Side-chain swaps in a nanobody against an actinomycete DUF6917 protein

The surface this nanobody covered was a patch of beta strands and neighbouring loops on a DUF6917 domain-containing protein from Actinomycetes. It offered a mixture of hydrophobic side chains, charged groups and exposed backbone. None of these binders was made or assayed, so every structure and binding effect here is a prediction.

The target sequence was: MRDNGSKREVTGTLVKVLAYRQDDRGRCLETFTSRCVRTGEIHELVTTTDTDPEAPIGPVGFLGFAEIDRAGVLDRGDEVWIGTKLLGTVLGFDASHFPDQHAILIHNGRTITGEDVGLEPEQQVRFRAW

The starting nanobody was: EVQLVESGGGLVQPGGSLTLSCAASGSTSNIQIMAWYRQAPGKKRELVAGIFVFGRTKYMDSVKGRFTISRDNAKNSVYLQMNSLRAEDTAVYYCTALLGDTSKDDEQDYWGQGTLVTVSS

In silico complex, binder last:
């Protein structure tokens, strides 16, 4: 499968690093495979072992929160990079309603946390189409 | 860590076909991308085809319609079906895997030893 045309790279800045895991998130992801993001929005970055976006999400690890710096469209399949390190691939989106946060679910194959991979505030996050 | 073992290279005439195989072993659950690269003598290494964890594929322009990448998740294997081969396809083909980061010190980019494909009359 191939997306339509090219798109600008979305970037964000980590504003908080997390070290928490959750054994069973339990929620299904949004059915849409894309999300428009605007500058200034803060999104939670969450890792999962799951590959099926239509099934309830099981164990997760929390990477942190990123503020969007360059707006655009995120798609399932976008790569999530910090520096030269690939964190994982966007699986889908969780519409967390409280406290005004949206989660981006990232397949990594493990439930990694921000501390596991040594993330620090102010690092740039890049969401790249391949 | 993963280990990648390529097979299927060889000598073939122009217009012929070959199938390259790559078996991955080790910590395969966090592989995000598997791909084939090639390098001809005196040339830069180039991406031939890639397959993403969720099934998306990508091809360099010169192989579109002739090469097909596919994956067998049960065997942790990736295949490159090469049809309508041309002399310009002669190269060492490398299987690669890019893993998601799991710790500060993990290597993410893994390469096989390469398999030679020669297209010659």
């Amino acid at each position: 499968m191939r997306d339509n045309g090219s798109k600008r790279e979305v970037t964000g800045t980590l504003v908080k690093v997390l070290a928490y895991r959750q054994d069973d998130r339990g929620r299904c992801l949004e059915t849409f495979t894309s999300r428009c993001v605007r500058t200034g929005e803060i999104h939670e970055l969450v890792t999962t072992t799951d590959t099926d976006p239509e099934a309830p999400i099981g164990p997760v690890g929390f990477l942190g929160f990123a503020e969007i710096d360059r707006a655009g469209v995120l798609d399932r399949g976008d790569e999530v990079w910090i520096g030269t390190k690939l964190l994982g691939t966007v699986l889908g989106f969780d519409a967390s309603h409280f406290p005004d946060q949206h989660a981006i679910l990232i397949h990594n194959g493990r439930t990694i946390t921000g501390e596991d991979v040594g993330l620090e505030p102010e690092q740039q996050v890049r969401f790249r189409a391949w | 860590e993963v280990q990648l073992v390529e097979s299927g290279g060889g000598l073939v005439q122009p217009g012929g076909s070959l199938t390259l195989s790559c078996a991955a072993s080790g910590s395969t659950s966090n592989i995000q991308i598997m791909a084939w690269y090639r390098q001809a003598p005196g040339k830069k290494r180039e991406l031939v085809a890639g397959i993403f964890v969720f099934g998306r594929t990508k091809y360099m322009d010169s192989v579109k319609g002739r090469f097909t990448i596919s994956r067998d998740n049960a065997k942790n294997s990736v295949y490159l079906q090469m049809n309508s081969l041309r002399a310009e396809d002669t190269a060492v083909y490398y299987c690669t895997a890019l893993l998601g980061d799991t710790s500060k010190d993990d290597e993410q980019d893994y390469w096989g030893q390469g398999t030679l494909v020669t297209v010659s009359s």

Numbering runs sequentially along each chain, without an antibody scheme. At the outset, the binder's CDR1 loop lay against target Leu86 and Thr89, CDR2 reached target His107 and Trp130, and CDR3 ran past target Lys85. Each mutant was built on, and compared with, the best design so far, which we will call the reference.

We began in CDR3 with Asp106→Thr, at an aspartate that only grazed target Lys85. The swap was predicted to be severely damaging. The mutant could not be placed reliably on the target. Losing a negative charge near the lysine may have mattered, though so faint a contact hardly explained so large an effect.

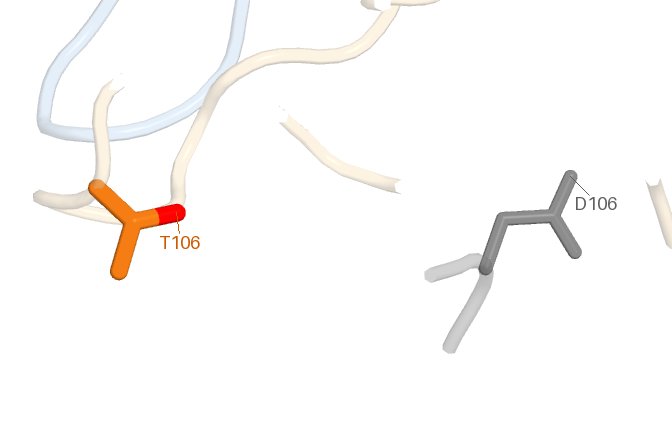
Asp106→Thr overlaid on the reference pose, with the old side chain gray and the new one orange; target residues, blue in close-ups, are too distant to appear here. Only one of the repeated predictions is pictured each time, with dashes for its possible hydrogen bonds; only those that persist from model to model count as bonds in the text.

Next came Arg56→Pro in CDR2, where the arginine rested against target Trp130. This was expected to hurt badly, and no trustworthy binding arrangement emerged. Proline lacks arginine's reach and restricts the backbone, so it may have both removed the contact and distorted the loop.

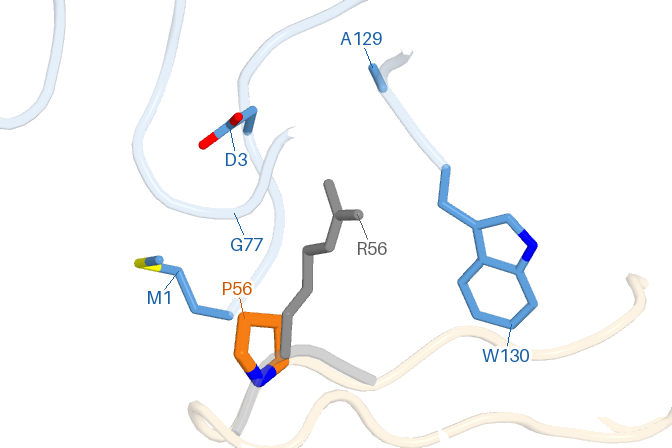
Arg56→Pro overlaid on the reference pose, near target Asp3, Gly77 and Trp130.

Gln108→Glu changed a CDR3 residue that leaned on target Lys85 and hydrogen-bonded to the backbone of target Leu86. The prediction was of heavy damage, with the binder's placement left uncertain. Glutamate has nearly glutamine's shape but cannot donate a hydrogen bond, which suggested that the target backbone needed a donor here.

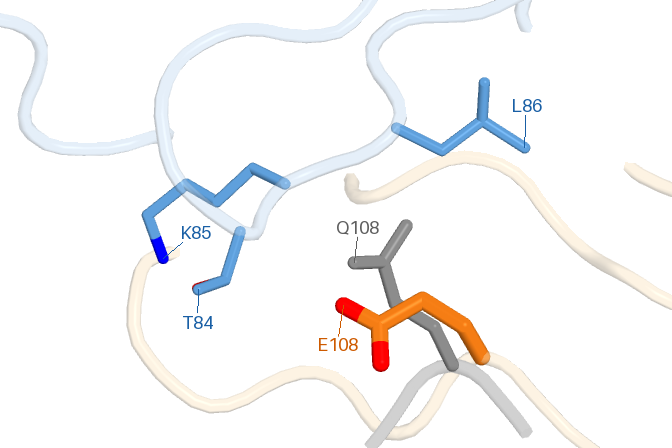
Binder Gln108→Glu beside target Thr84, Lys85 and Leu86.

In CDR2, Phe54→Ile replaced a ring that touched target Thr51, Arg76, Thr89, Leu91 and His107. It was expected to hurt. Isoleucine kept only Arg76 and Leu91 from that set, and neighbouring contacts shifted. The smaller, branched side chain probably could not span the same surface.

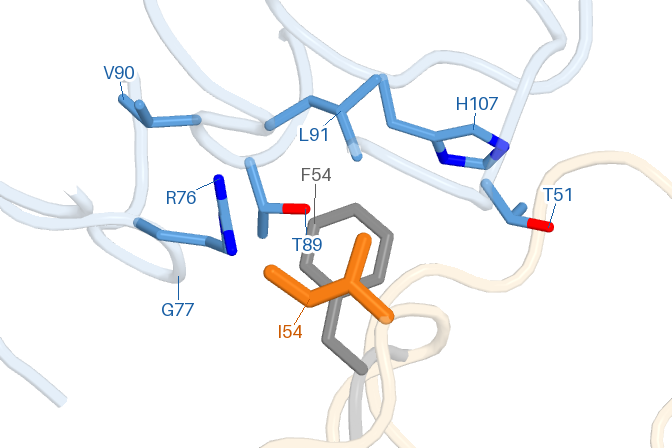
Phe54→Ile among target Thr51, Arg76, Thr89, Leu91 and His107.

Phe52→Asn replaced a nearby ring, which lay against target Glu79 and Trp130. This swap was predicted to be advantageous, and the mutant became the reference. Asparagine retained the Trp130 contact, binder Ile33 joined it there, and binder Phe54 spread onto target Gly77 and Val90, although binder Gln32 lost its bond to the target Thr89 backbone. Removing the ring perhaps let its neighbours settle closer.

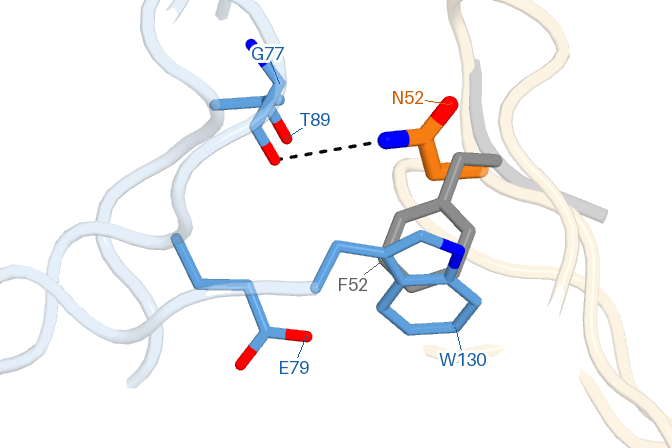
Phe52→Asn with target Gly77, Glu79, Thr89 and Trp130.

Back in CDR3, Thr102→Leu altered a residue nestled against target Arg110 and Ile112. The predicted effect was damaging. Leucine turned instead to target Lys85, Leu87 and Val117, while binder Asp101 lost its contacts with target Lys85, Asn108 and Val117. The larger hydrophobic group seemed to have displaced its own neighbour.

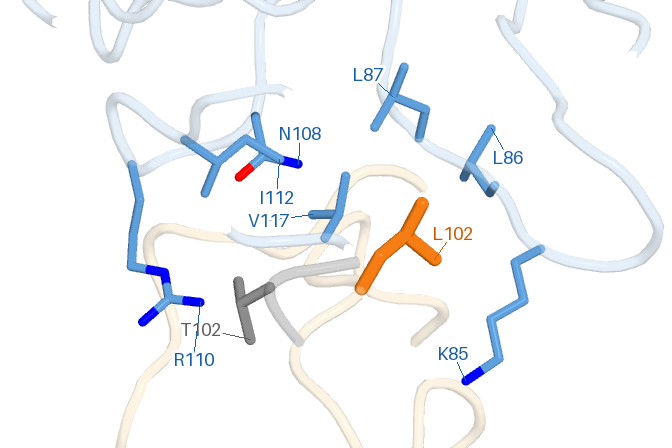
Thr102→Leu amid target Lys85, Leu87, Arg110, Ile112 and Val117.

Asn30→Ser took us to CDR1, where the asparagine touched target Gly109 and hydrogen-bonded to its backbone. The swap was expected to help and was carried forward. Serine bonded to the backbone of target Asn108 instead, while binder Gln32 reached target His107 and recovered its bond to the target Thr89 backbone. A shorter polar side chain plausibly seated the loop more snugly.

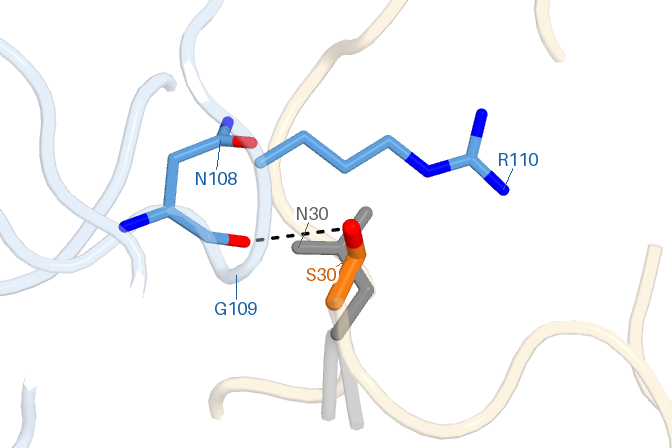
Asn30→Ser next to target Asn108, Gly109 and Arg110.

With Leu99→Tyr, the CDR3 residue being replaced barely brushed target Leu86. This mutant was predicted to be damaging to binding. Tyrosine made the same marginal contact, so the interface offered no explanation.

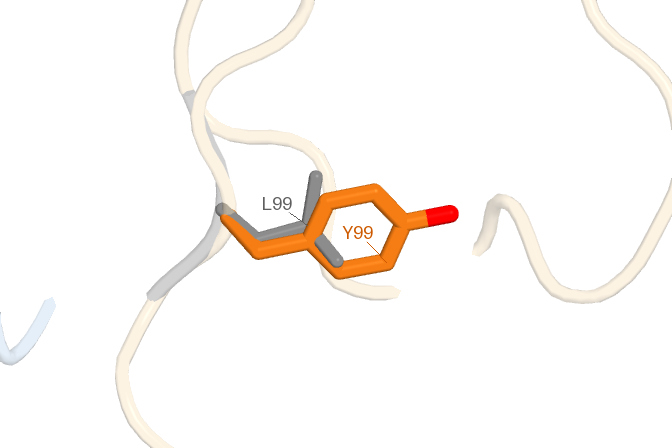
Leu99→Tyr, with no target residue near enough to be drawn.

Gly50→Asp added a side chain at a CDR2 position that just skimmed target Trp130. It was expected to hurt greatly. Aspartate found no lasting partner on the target. New polar contacts appeared elsewhere, but binder Ser30 lost its hydrogen bond, and binder Gln32 and Phe54 each lost some packing. Accommodating the added bulk and charge may have shifted the whole binding face.

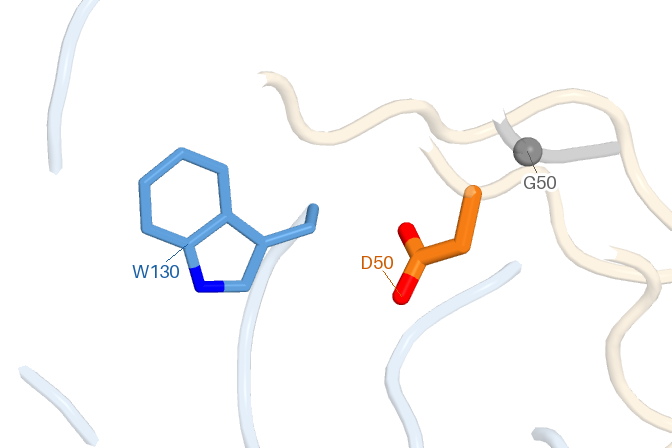
Gly50→Asp near target Trp130.

Gln32→Asn shortened a CDR1 residue that touched target Leu86, Gly88 and His107 and hydrogen-bonded to target Thr89 and Asn108. It was predicted to be damaging. The hydrogen bonds survived, but the contacts with Gly88 and His107 went, and binder Phe54 also left that histidine. Glutamine's length apparently counted alongside its amide.

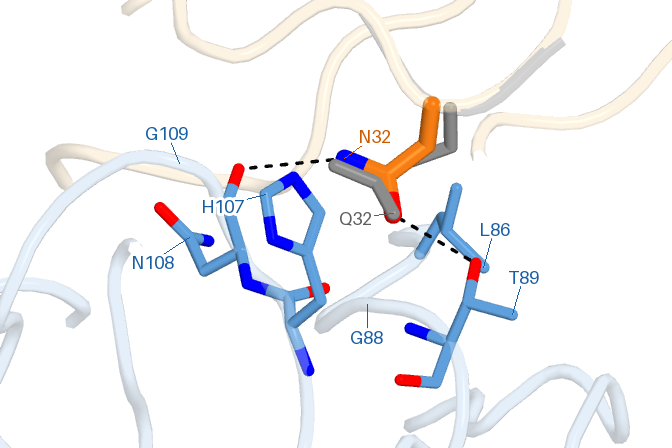
Gln32→Asn against target Leu86, Gly88, Thr89, His107 and Asn108.

Then came Val53→Asn, at a CDR2 valine seated on target Thr89 and His107. Here the predicted damage was severe. Asparagine hydrogen-bonded to the histidine but gave up the packing, and binder Phe54 came away from target Thr51, Thr89 and His107. A new polar bond was probably poor compensation for a disrupted hydrophobic cluster.

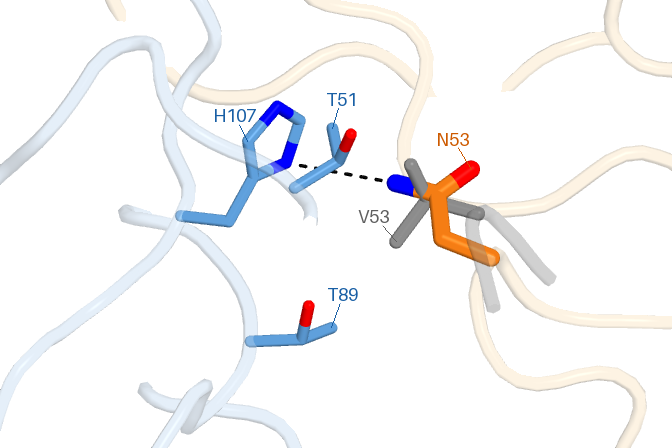
Val53→Asn with target Thr51, Thr89 and His107.

Gln108→Asn returned to the binder glutamine that touched target Lys85 and bonded to the target Leu86 backbone. The swap was expected to hurt. Asparagine held no steady contact, although binder Asp101 picked up a bond to that backbone. Taken with the glutamate mutant, this suggested that the position needed both a donor and the length to deliver it.

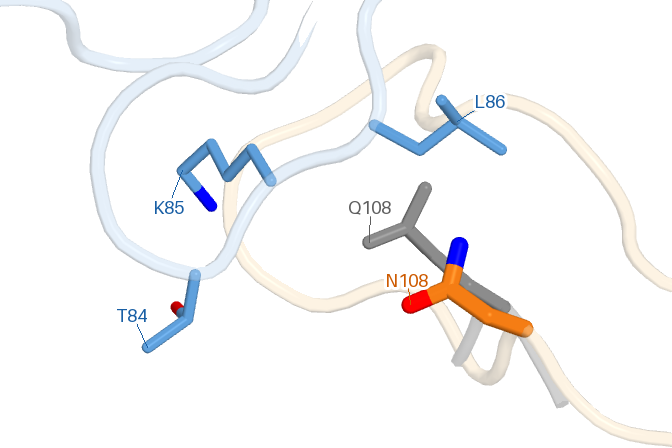
Binder Gln108→Asn beside target Thr84, Lys85 and Leu86.

Asp101→Ser changed a CDR3 residue that lay against target Lys85 and Val117 and used its own backbone to bond with target Leu86 and Asn108. Predicted to be advantageous, this mutant became the new reference. Serine kept the backbone bonds and the lysine contact, though not Val117. Binder Gln108 slipped off target Lys85, but binder Asp106 now formed a salt bridge with that lysine, and the backbone of binder Ser103 bonded to it. A small, neutral residue may have let the loop close around the lysine.

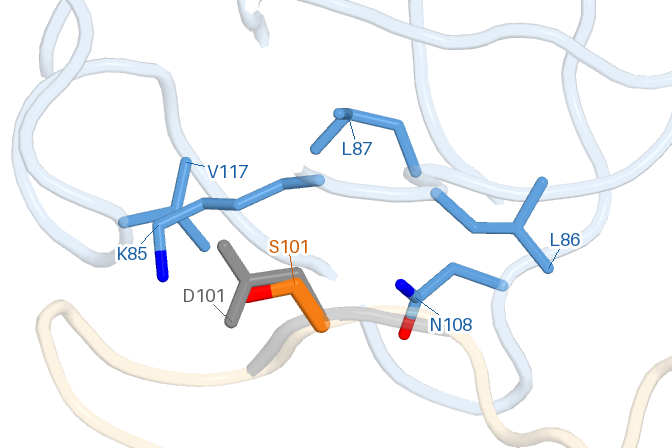
Asp101→Ser among target Lys85, Leu86, Asn108 and Val117.

Val53→Thr put a hydroxyl in place of a methyl on the valine that contacted target Thr89 and His107. It was expected to hurt. Threonine kept the histidine but traded Thr89 for target Thr51, and binder Phe54 lost target Arg76 and His107. As with asparagine, polarity here seemed to unsettle the neighbouring ring, even with the shape preserved.

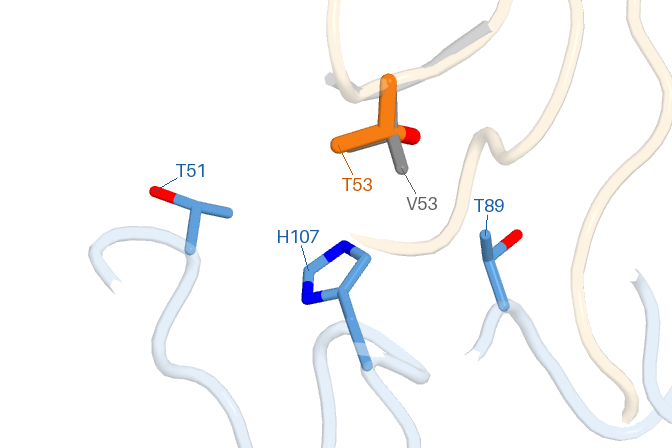
Val53→Thr with target Thr51, Thr89 and His107.

Asn52→Met revisited the CDR2 position resting on target Trp130. The swap was predicted to be tolerated, with little change either way, so the reference kept asparagine. Methionine touched target Gly77 as well as Trp130, and binder Ser29 gained a bond to the target Gly109 backbone. Since polar and nonpolar residues served about equally, phenylalanine's drawback was probably its rigid bulk.

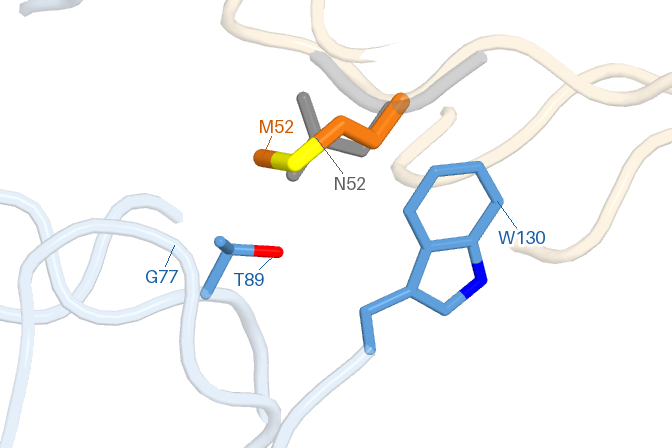
Asn52→Met near target Gly77, Thr89 and Trp130.

Gln32→Ala trimmed the CDR1 glutamine, which by then lay on target Leu86 and Gly88 and still bonded to target Thr89 and Asn108. This was predicted to be damaging. Alanine scarcely reached Leu86 and Thr89, the hydrogen bonds disappeared, and binder Phe54 lost target Thr51 and His107. Both shorter replacements thus pointed to glutamine as an anchor that also steadied CDR2.

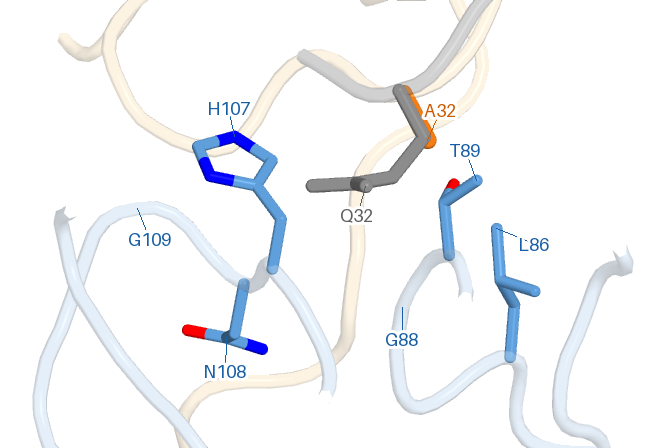
Gln32→Ala against target Leu86, Gly88, Thr89, His107 and Asn108.

The best design overall carried Asn30→Ser/Phe52→Asn/Asp101→Ser. Together these swaps were predicted to be strongly advantageous over the start, and the interface was modelled with confidence.

Its sequence was: EVQLVESGGGLVQPGGSLTLSCAASGSTSSIQIMAWYRQAPGKKRELVAGINVFGRTKYMDSVKGRFTISRDNAKNSVYLQMNSLRAEDTAVYYCTALLGSTSKDDEQDYWGQGTLVTVSS

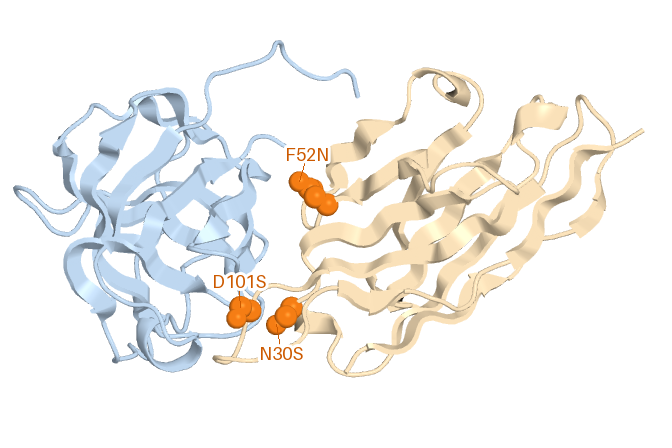
The whole final complex, with the target pale blue, the binder pale orange and the side chains that differ from the start as orange spheres.

So what did this target want from a binder? In CDR1, the predictions favored a long amide at position 32, bonding to target Thr89 and Asn108, supported by a small serine at 30. In CDR2, they favored a nonpolar valine at 53 and an aromatic ring at 54 over target Thr89 and His107, with asparagine or methionine at 52 beside target Trp130. In CDR3, they favored serine at 101, pairing backbone to backbone with target Leu86, a compact threonine at 102, an aspartate at 106 facing target Lys85, and glutamine at 108 reaching the target backbone.

The predictions argued against shortening either of those binder glutamines, adding polarity at 53, or placing phenylalanine at 52, tyrosine at 99 or leucine at 102. Above all, they warned against an acid at binder position 50 or 108, asparagine at 53, proline at 56, and trading the aspartate at 106 for threonine.